Client: My target is the UPF0102 protein BWY60_00855 from the Terrabacteria group, or possibly one domain of it.

The target sequence is: MKTSAKLLGTIGEQKSCDYLTEDGYEILEKNYRCKFGEIDIIAKKGGLIIFIEVKTRSKNNFCEPEESVNDFKIRHIRNCANYYIQQKELGDYEFNFDVISIIVKDKTMSLKHFRNCNI

The starting minibinder, 67 residues long, is: QNGPSEDVRTIINVKGIIVIADQIDNDKERVIKLAIPSLGIRKERKYKTKKELKKAYDALVKKLESL

Predicted structure:
Amino acid sequence: MKTSAKLLGTIGEQKSCDYLTEDGYEILEKNYRCKFGEIDIIAKKGGLIIFIEVKTRSKNNFCEPEESVNDFKIRHIRNCANYYIQQKELGDYEFNFDVISIIVKDKTMSLKHFRNCNI
Amino acid sequence: QNGPSEDVRTIINVKGIIVIADQIDNDKERVIKLAIPSLGIRKERKYKTKKELKKAYDALVKKLESL
């Protein structure tokens, strides 16, 4: 169970990186960890740095697959992002928080990129 | 009007052939892009409204899933 979920998450993160790179982003970090939490992907395009949460699911029920990022996780992501910005001295950049939602079915993978989520 | 925006990519394995269908809707363009890299195929179609774009994209993906 955990192994399968971890493998699916890894595949989703890699497909997200491929998608972002094709859209002109430079991947700065994958699975960044600090004392405040984790950020799945950190990417840069020009003067914009985005902090990305990747949500991957293997089945399509009858509802949209994206789960809302809860307030607790949002605070951890924000704190971790602020730490990264200070550590790398990135104060001159603009920042967005994005979500990439992935659904994997038998022969399809659907990726939705939600830009500039206010978190 | 600066709300969250989304682009959609669907990657479909059609009998061993990878097909990529993108819905792109932003200030510069409102398009569906279709790519089949193994065959060197790239097609693009522009749309006038968000409603037309979404309807066409959903139909394209549904058709590809049925193959």

Where does it sit?

Consultant: Against a target strand, its flanking loops and a nearby helix. All structures and outcomes here are computed predictions, unverified by measurement. The binder's first strand and the preceding loop make backbone hydrogen bonds: its Ser5, Asp7, Arg9, Ile11 and Asn13 pair with target Arg115, His113, Leu111, Met109 and Lys107, respectively. Each candidate is built on the running best and compared with it.

Client: Does the I12D candidate represent an improvement in binding?

Consultant: No, a predicted regression. Binder Ile12, on the first strand, rests against target Thr108. With aspartate, the binder cannot be placed reliably. Trading a branched hydrocarbon for a charge that prefers water probably undermines that packing, so isoleucine stays.

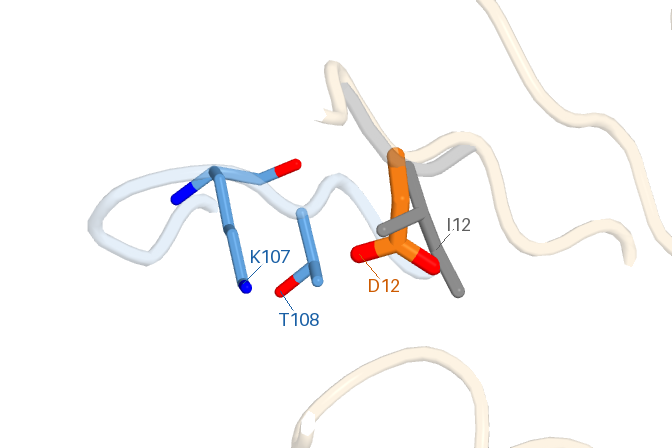
I12D laid onto the earlier pose, with the old side chain gray, the new one orange, and target Lys107 and Thr108 blue. In every panel, a dashed line is a polar contact in that particular model; the text goes by what most predictions agree on, which may be fewer bonds.

Client: Is E65F an upgrade or a downgrade?

Consultant: A downgrade in predicted binding. Glu65, on the binder's helix, forms a salt bridge with target Lys105, has a backbone hydrogen bond to Lys107 and leans on Thr108. Phenylalanine leaves the binding arrangement uncertain. An uncharged ring may be a poor match for this polar, lysine-rich patch.

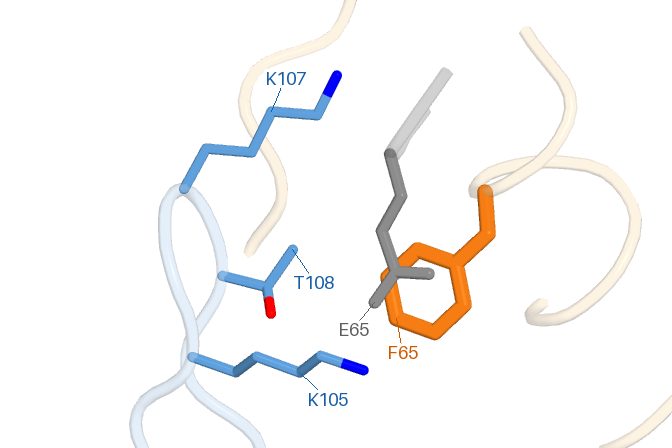
E65F with target Lys105, Lys107 and Thr108.

Client: True or false: R9E changes binding very little.

Consultant: False; modelled binding deteriorates. Besides its backbone pairing with target Leu111, binder Arg9 lies against Tyr19 and forms a salt bridge with Glu22 on the target's helix. The glutamate candidate has no dependable placement, plausibly because attraction to Glu22 turns into repulsion.

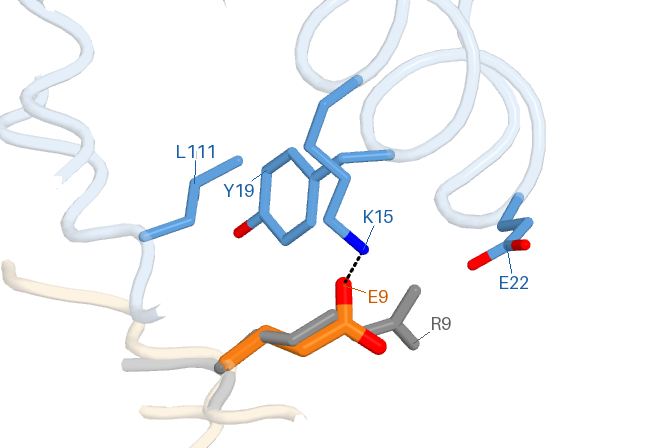
R9E with target Lys15, Tyr19, Glu22 and Leu111.

Client: Does E29K favour or disfavour binding?

Consultant: It favours binding in the prediction and becomes the running best. Neither glutamate nor lysine at this position, on the binder's third strand, keeps contact with the target. Elsewhere, binder Glu65 loses its salt bridge with target Lys105. The contacts do not explain the gain.

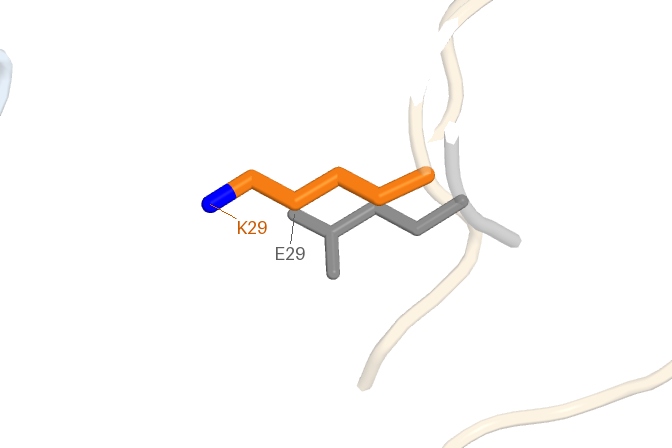
E29K, with no target residue near enough to draw.

Client: Is R9K an upgrade over the running best?

Consultant: No, it's a predicted downgrade. Binder Arg9 now lies against both target Tyr19 and Leu111, while retaining its salt bridge and backbone bond. Lysine preserves the charge but yields no trustworthy complex. Since both replacements here fare worse, arginine's reach and flat, hydrogen-bonding tip probably matter along with its charge.

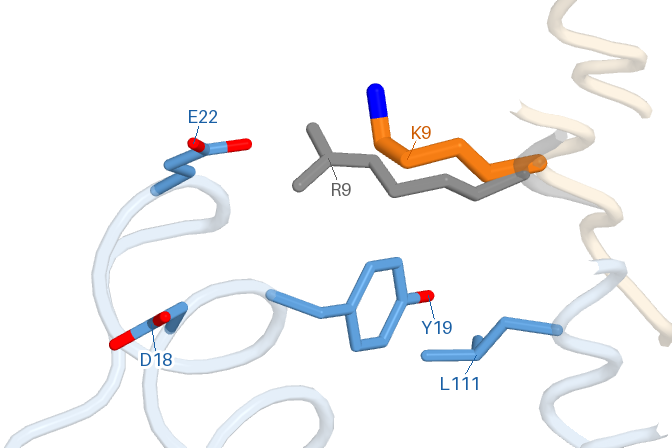
R9K with target Asp18, Tyr19, Glu22 and Leu111.

Client: Does L67F improve binding?

Consultant: No, the prediction is a regression. Leu67, in the loop that ends the binder, only grazes target Lys107, and with phenylalanine the binder's position is unresolved. The larger ring may be hard to accommodate, though such a faint contact explains little.

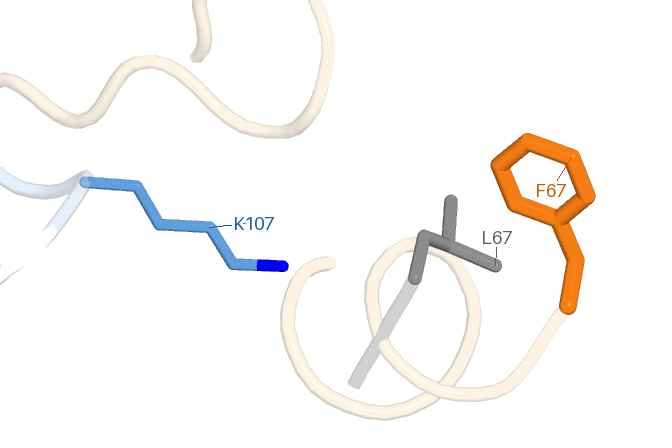
L67F laid onto the earlier pose, beside target Lys107.

Client: For binding, is N13S an upgrade or a downgrade?

Consultant: A computed downgrade. Asn13, on the binder's first strand, pairs backbone to backbone with target Lys107. Serine could in principle make the same bond, yet no convincing placement emerges. Asparagine may help shape the local backbone, but the contacts cannot establish that.

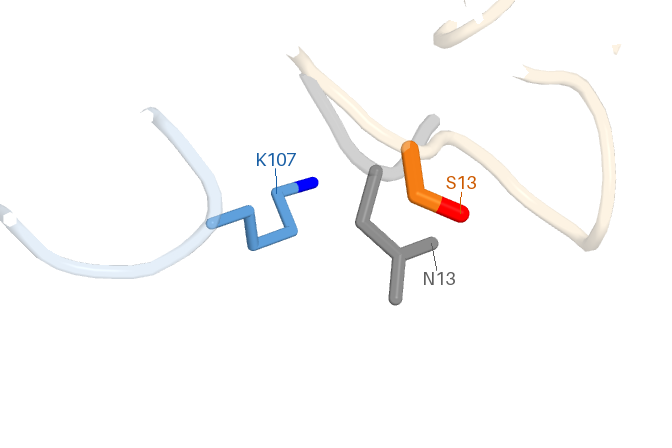
N13S with target Lys107.

Client: True or false: compared with the running best, L64A changes binding very little.

Consultant: False; binding is expected to deteriorate. Leu64, on the binder's helix, hardly meets target Lys107, but alanine leaves the complex in doubt. Shortening a leucine can loosen a protein's own packing, so the cause might lie within the binder.

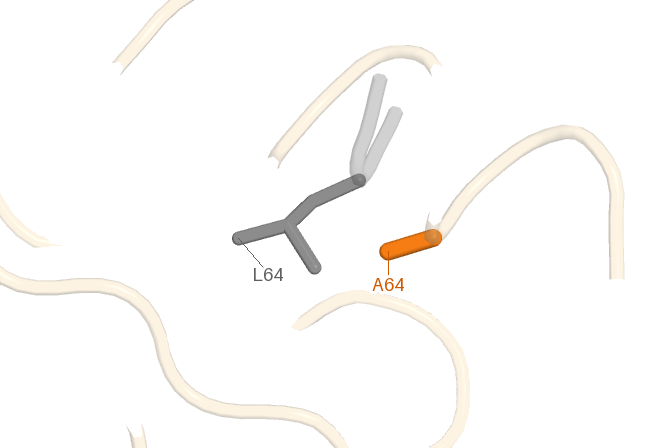
L64A laid onto the earlier pose, with no target residue close enough to show.

Client: Comment on whether S5E favours or disfavours binding.

Consultant: It is predicted to do neither. Ser5, in the binder's opening loop, shares a backbone hydrogen bond with target Arg115, and glutamate keeps it. That bond needs no side-chain atoms, and the added charge finds no salt bridge, which may explain the indifference. The running best retains serine.

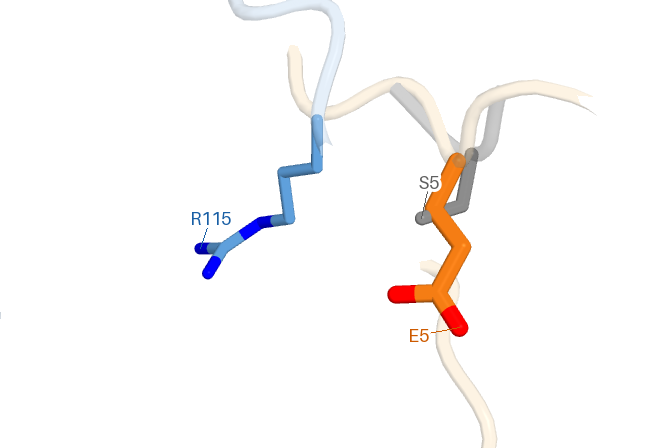
S5E with target Arg115.

Client: Is Q1N an upgrade for binding?

Consultant: No, it's a sideways move in the prediction. At the binder's first residue, also in that loop, neither glutamine nor the shorter asparagine holds on to the target. Exchanging these similar amides apparently matters little, and the replacement is not kept.

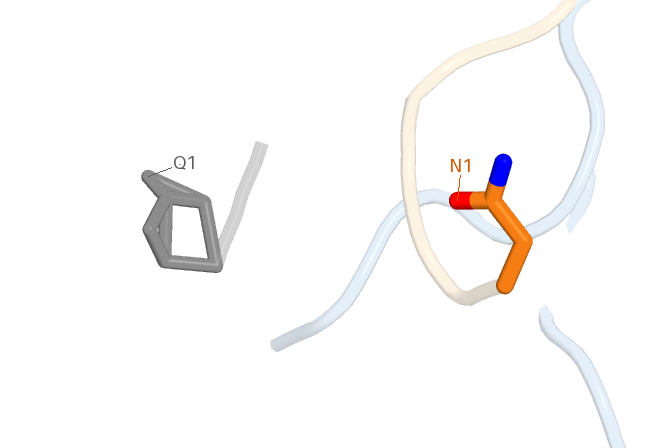
Q1N, with the old binder laid onto the new pose and no target residue within drawing range.

Client: Does the I18E candidate represent an improvement?

Consultant: Yes, an improvement in modelled binding, and it joins E29K in the running best. Ile18, on the binder's second strand, has no lasting target contact, whereas Glu18 forms a salt bridge with Lys15 on the target's helix. Matching that positive charge probably adds an anchor beside the paired strands.

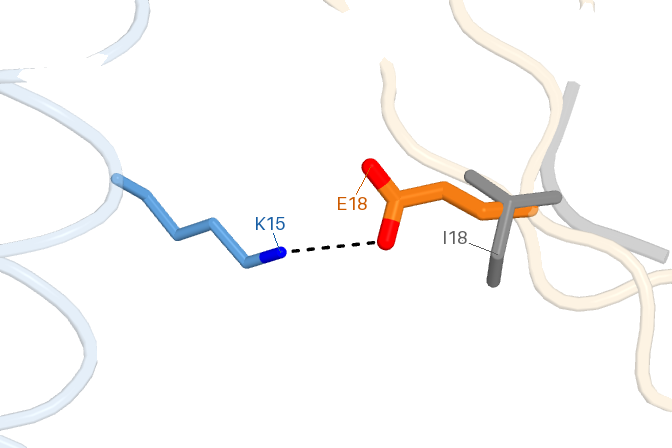
I18E with target Lys15.

Client: Is D25L an upgrade or a downgrade?

Consultant: A predicted upgrade, so it is carried forward. Neither aspartate nor leucine at this second-strand position steadily engages the target. Elsewhere, binder Ser5 gains a hydrogen bond to target Arg115. The effect may be indirect, through the binder's shape or charge, but the cause is unclear.

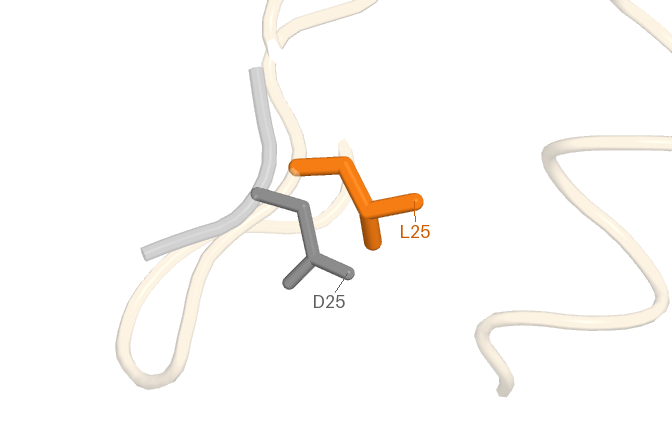
D25L, with no target residue near enough to appear.

Client: True or false: E18A changes binding very little.

Consultant: False; predicted binding deteriorates sharply. Alanine removes binder Glu18's salt bridge with target Lys15 and makes no steady contact of its own. Meanwhile, binder Asp7 comes near the like-charged target Asp23, and binder Asn13 settles against target Lys107. Glutamate outperforms both isoleucine and alanine here, suggesting that the charge pair matters, though the new repulsion may add to the loss. Glu18 stays.

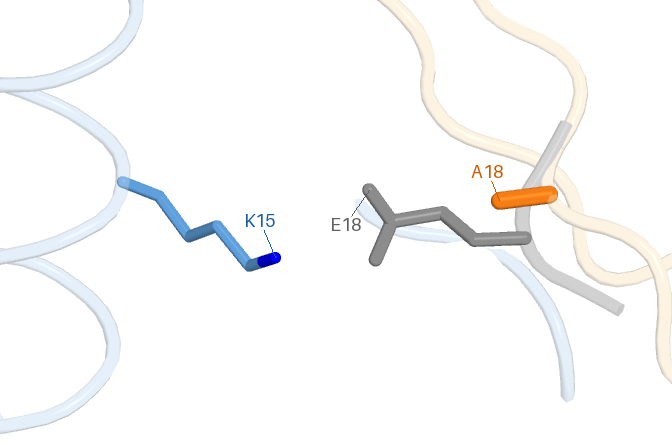
E18A with target Lys15.

Client: Does T10S favour or disfavour binding?

Consultant: It favours computed binding and enters the running best. Thr10, on the binder's first strand, brushes target Thr108, Met109 and Ser110; serine brushes only Thr108 and Met109. Dropping a methyl group while keeping the hydroxyl might let the strands fit more comfortably, although these light contacts offer little evidence.

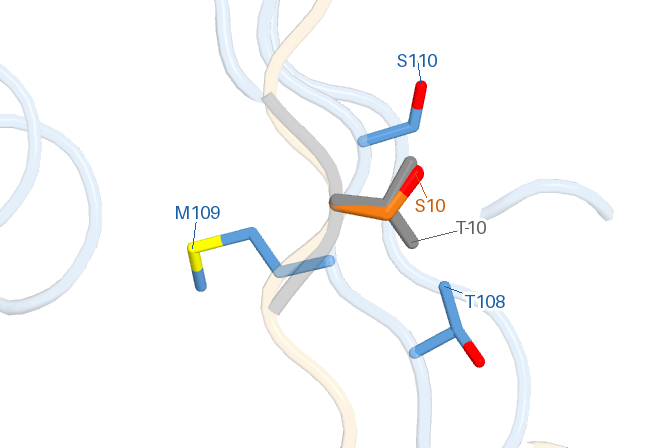
T10S with target Thr108, Met109 and Ser110.

Client: Is S5T an upgrade over the running best?

Consultant: Yes, it's a predicted upgrade, and it is kept. Binder Ser5 hydrogen-bonds to target Arg115, whereas threonine only skims His113 and Arg115, so the contacts do not account for the gain. Threonine branches next to the backbone and might restrain the loop in a way that serine and the earlier glutamate do not.

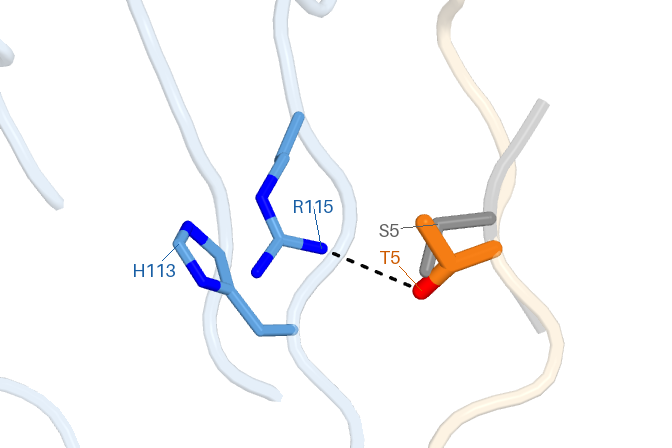
S5T with target His113 and Arg115.

Client: On this running best, does E65F represent an improvement?

Consultant: No, a large regression in predicted binding. Binder Glu65 has a backbone hydrogen bond to target Lys107 and a hydrogen bond to Thr108. Phenylalanine keeps the first, loses the second and presses against both residues. Elsewhere, binder Pro4 gains packing with target Phe114 and binder Asp7 a salt bridge with target Arg115, while binder Ile12 loses its packing against target Lys107. The added contacts apparently cannot offset the losses. As before, the ring seems ill suited to this polar patch, and glutamate stays.

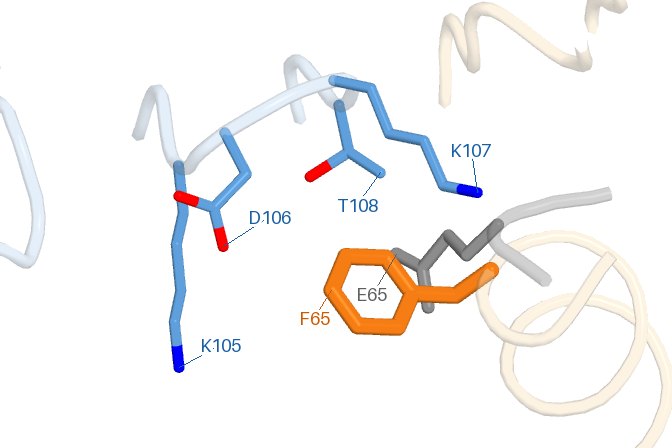
E65F with target Lys105, Asp106, Lys107 and Thr108.

Client: Which design is best overall?

Consultant: The one carrying S5T+T10S+I18E+D25L+E29K. It is predicted to bind far better than the start, and its interface is modelled with confidence.

Its sequence is: QNGPTEDVRSIINVKGIEVIADQILNDKKRVIKLAIPSLGIRKERKYKTKKELKKAYDALVKKLESL

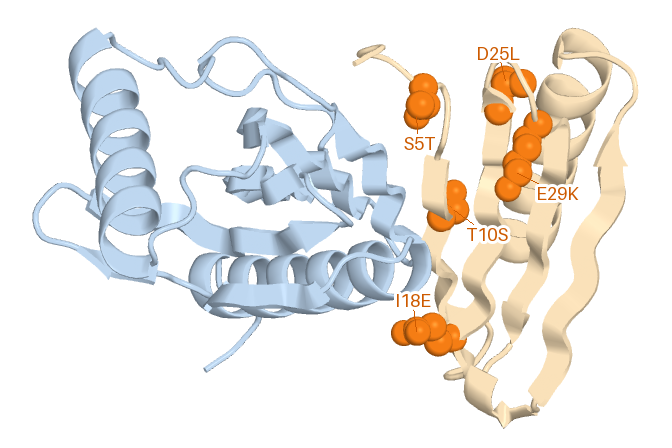
The whole final complex, with the target pale blue, the binder pale orange and the side chains that differ from the start as orange spheres.

Client: What does this target want from a binder?

Consultant: The predictions favour a strand that pairs with the target's own, with binder Arg9, Ile11 and Asn13 bonding to the backbones of target Leu111, Met109 and Lys107. Branched hydrophobic side chains accompany that pairing: binder Val8 against target Lys112, Ile11 against target Lys15 and Met109, and Ile12 against target Lys107 and Thr108. Val8 and Ile11 are never varied, so their case rests on contacts alone.

Around that strand, the predictions favour specific polar partners: arginine at binder position 9 for target Tyr19 and Glu22, glutamate at 18 for target Lys15, and glutamate at 65 for target Thr108. They also prefer binder Thr5, Ser10, Leu25 and Lys29, for reasons the contacts leave open.

On the binder, they argue against aspartate at 12, lysine or glutamate at 9, giving up the acid at 18, and phenylalanine at 65. They also favour keeping Asn13, Leu64 and Leu67, since a side chain with little direct target contact can still be costly to replace.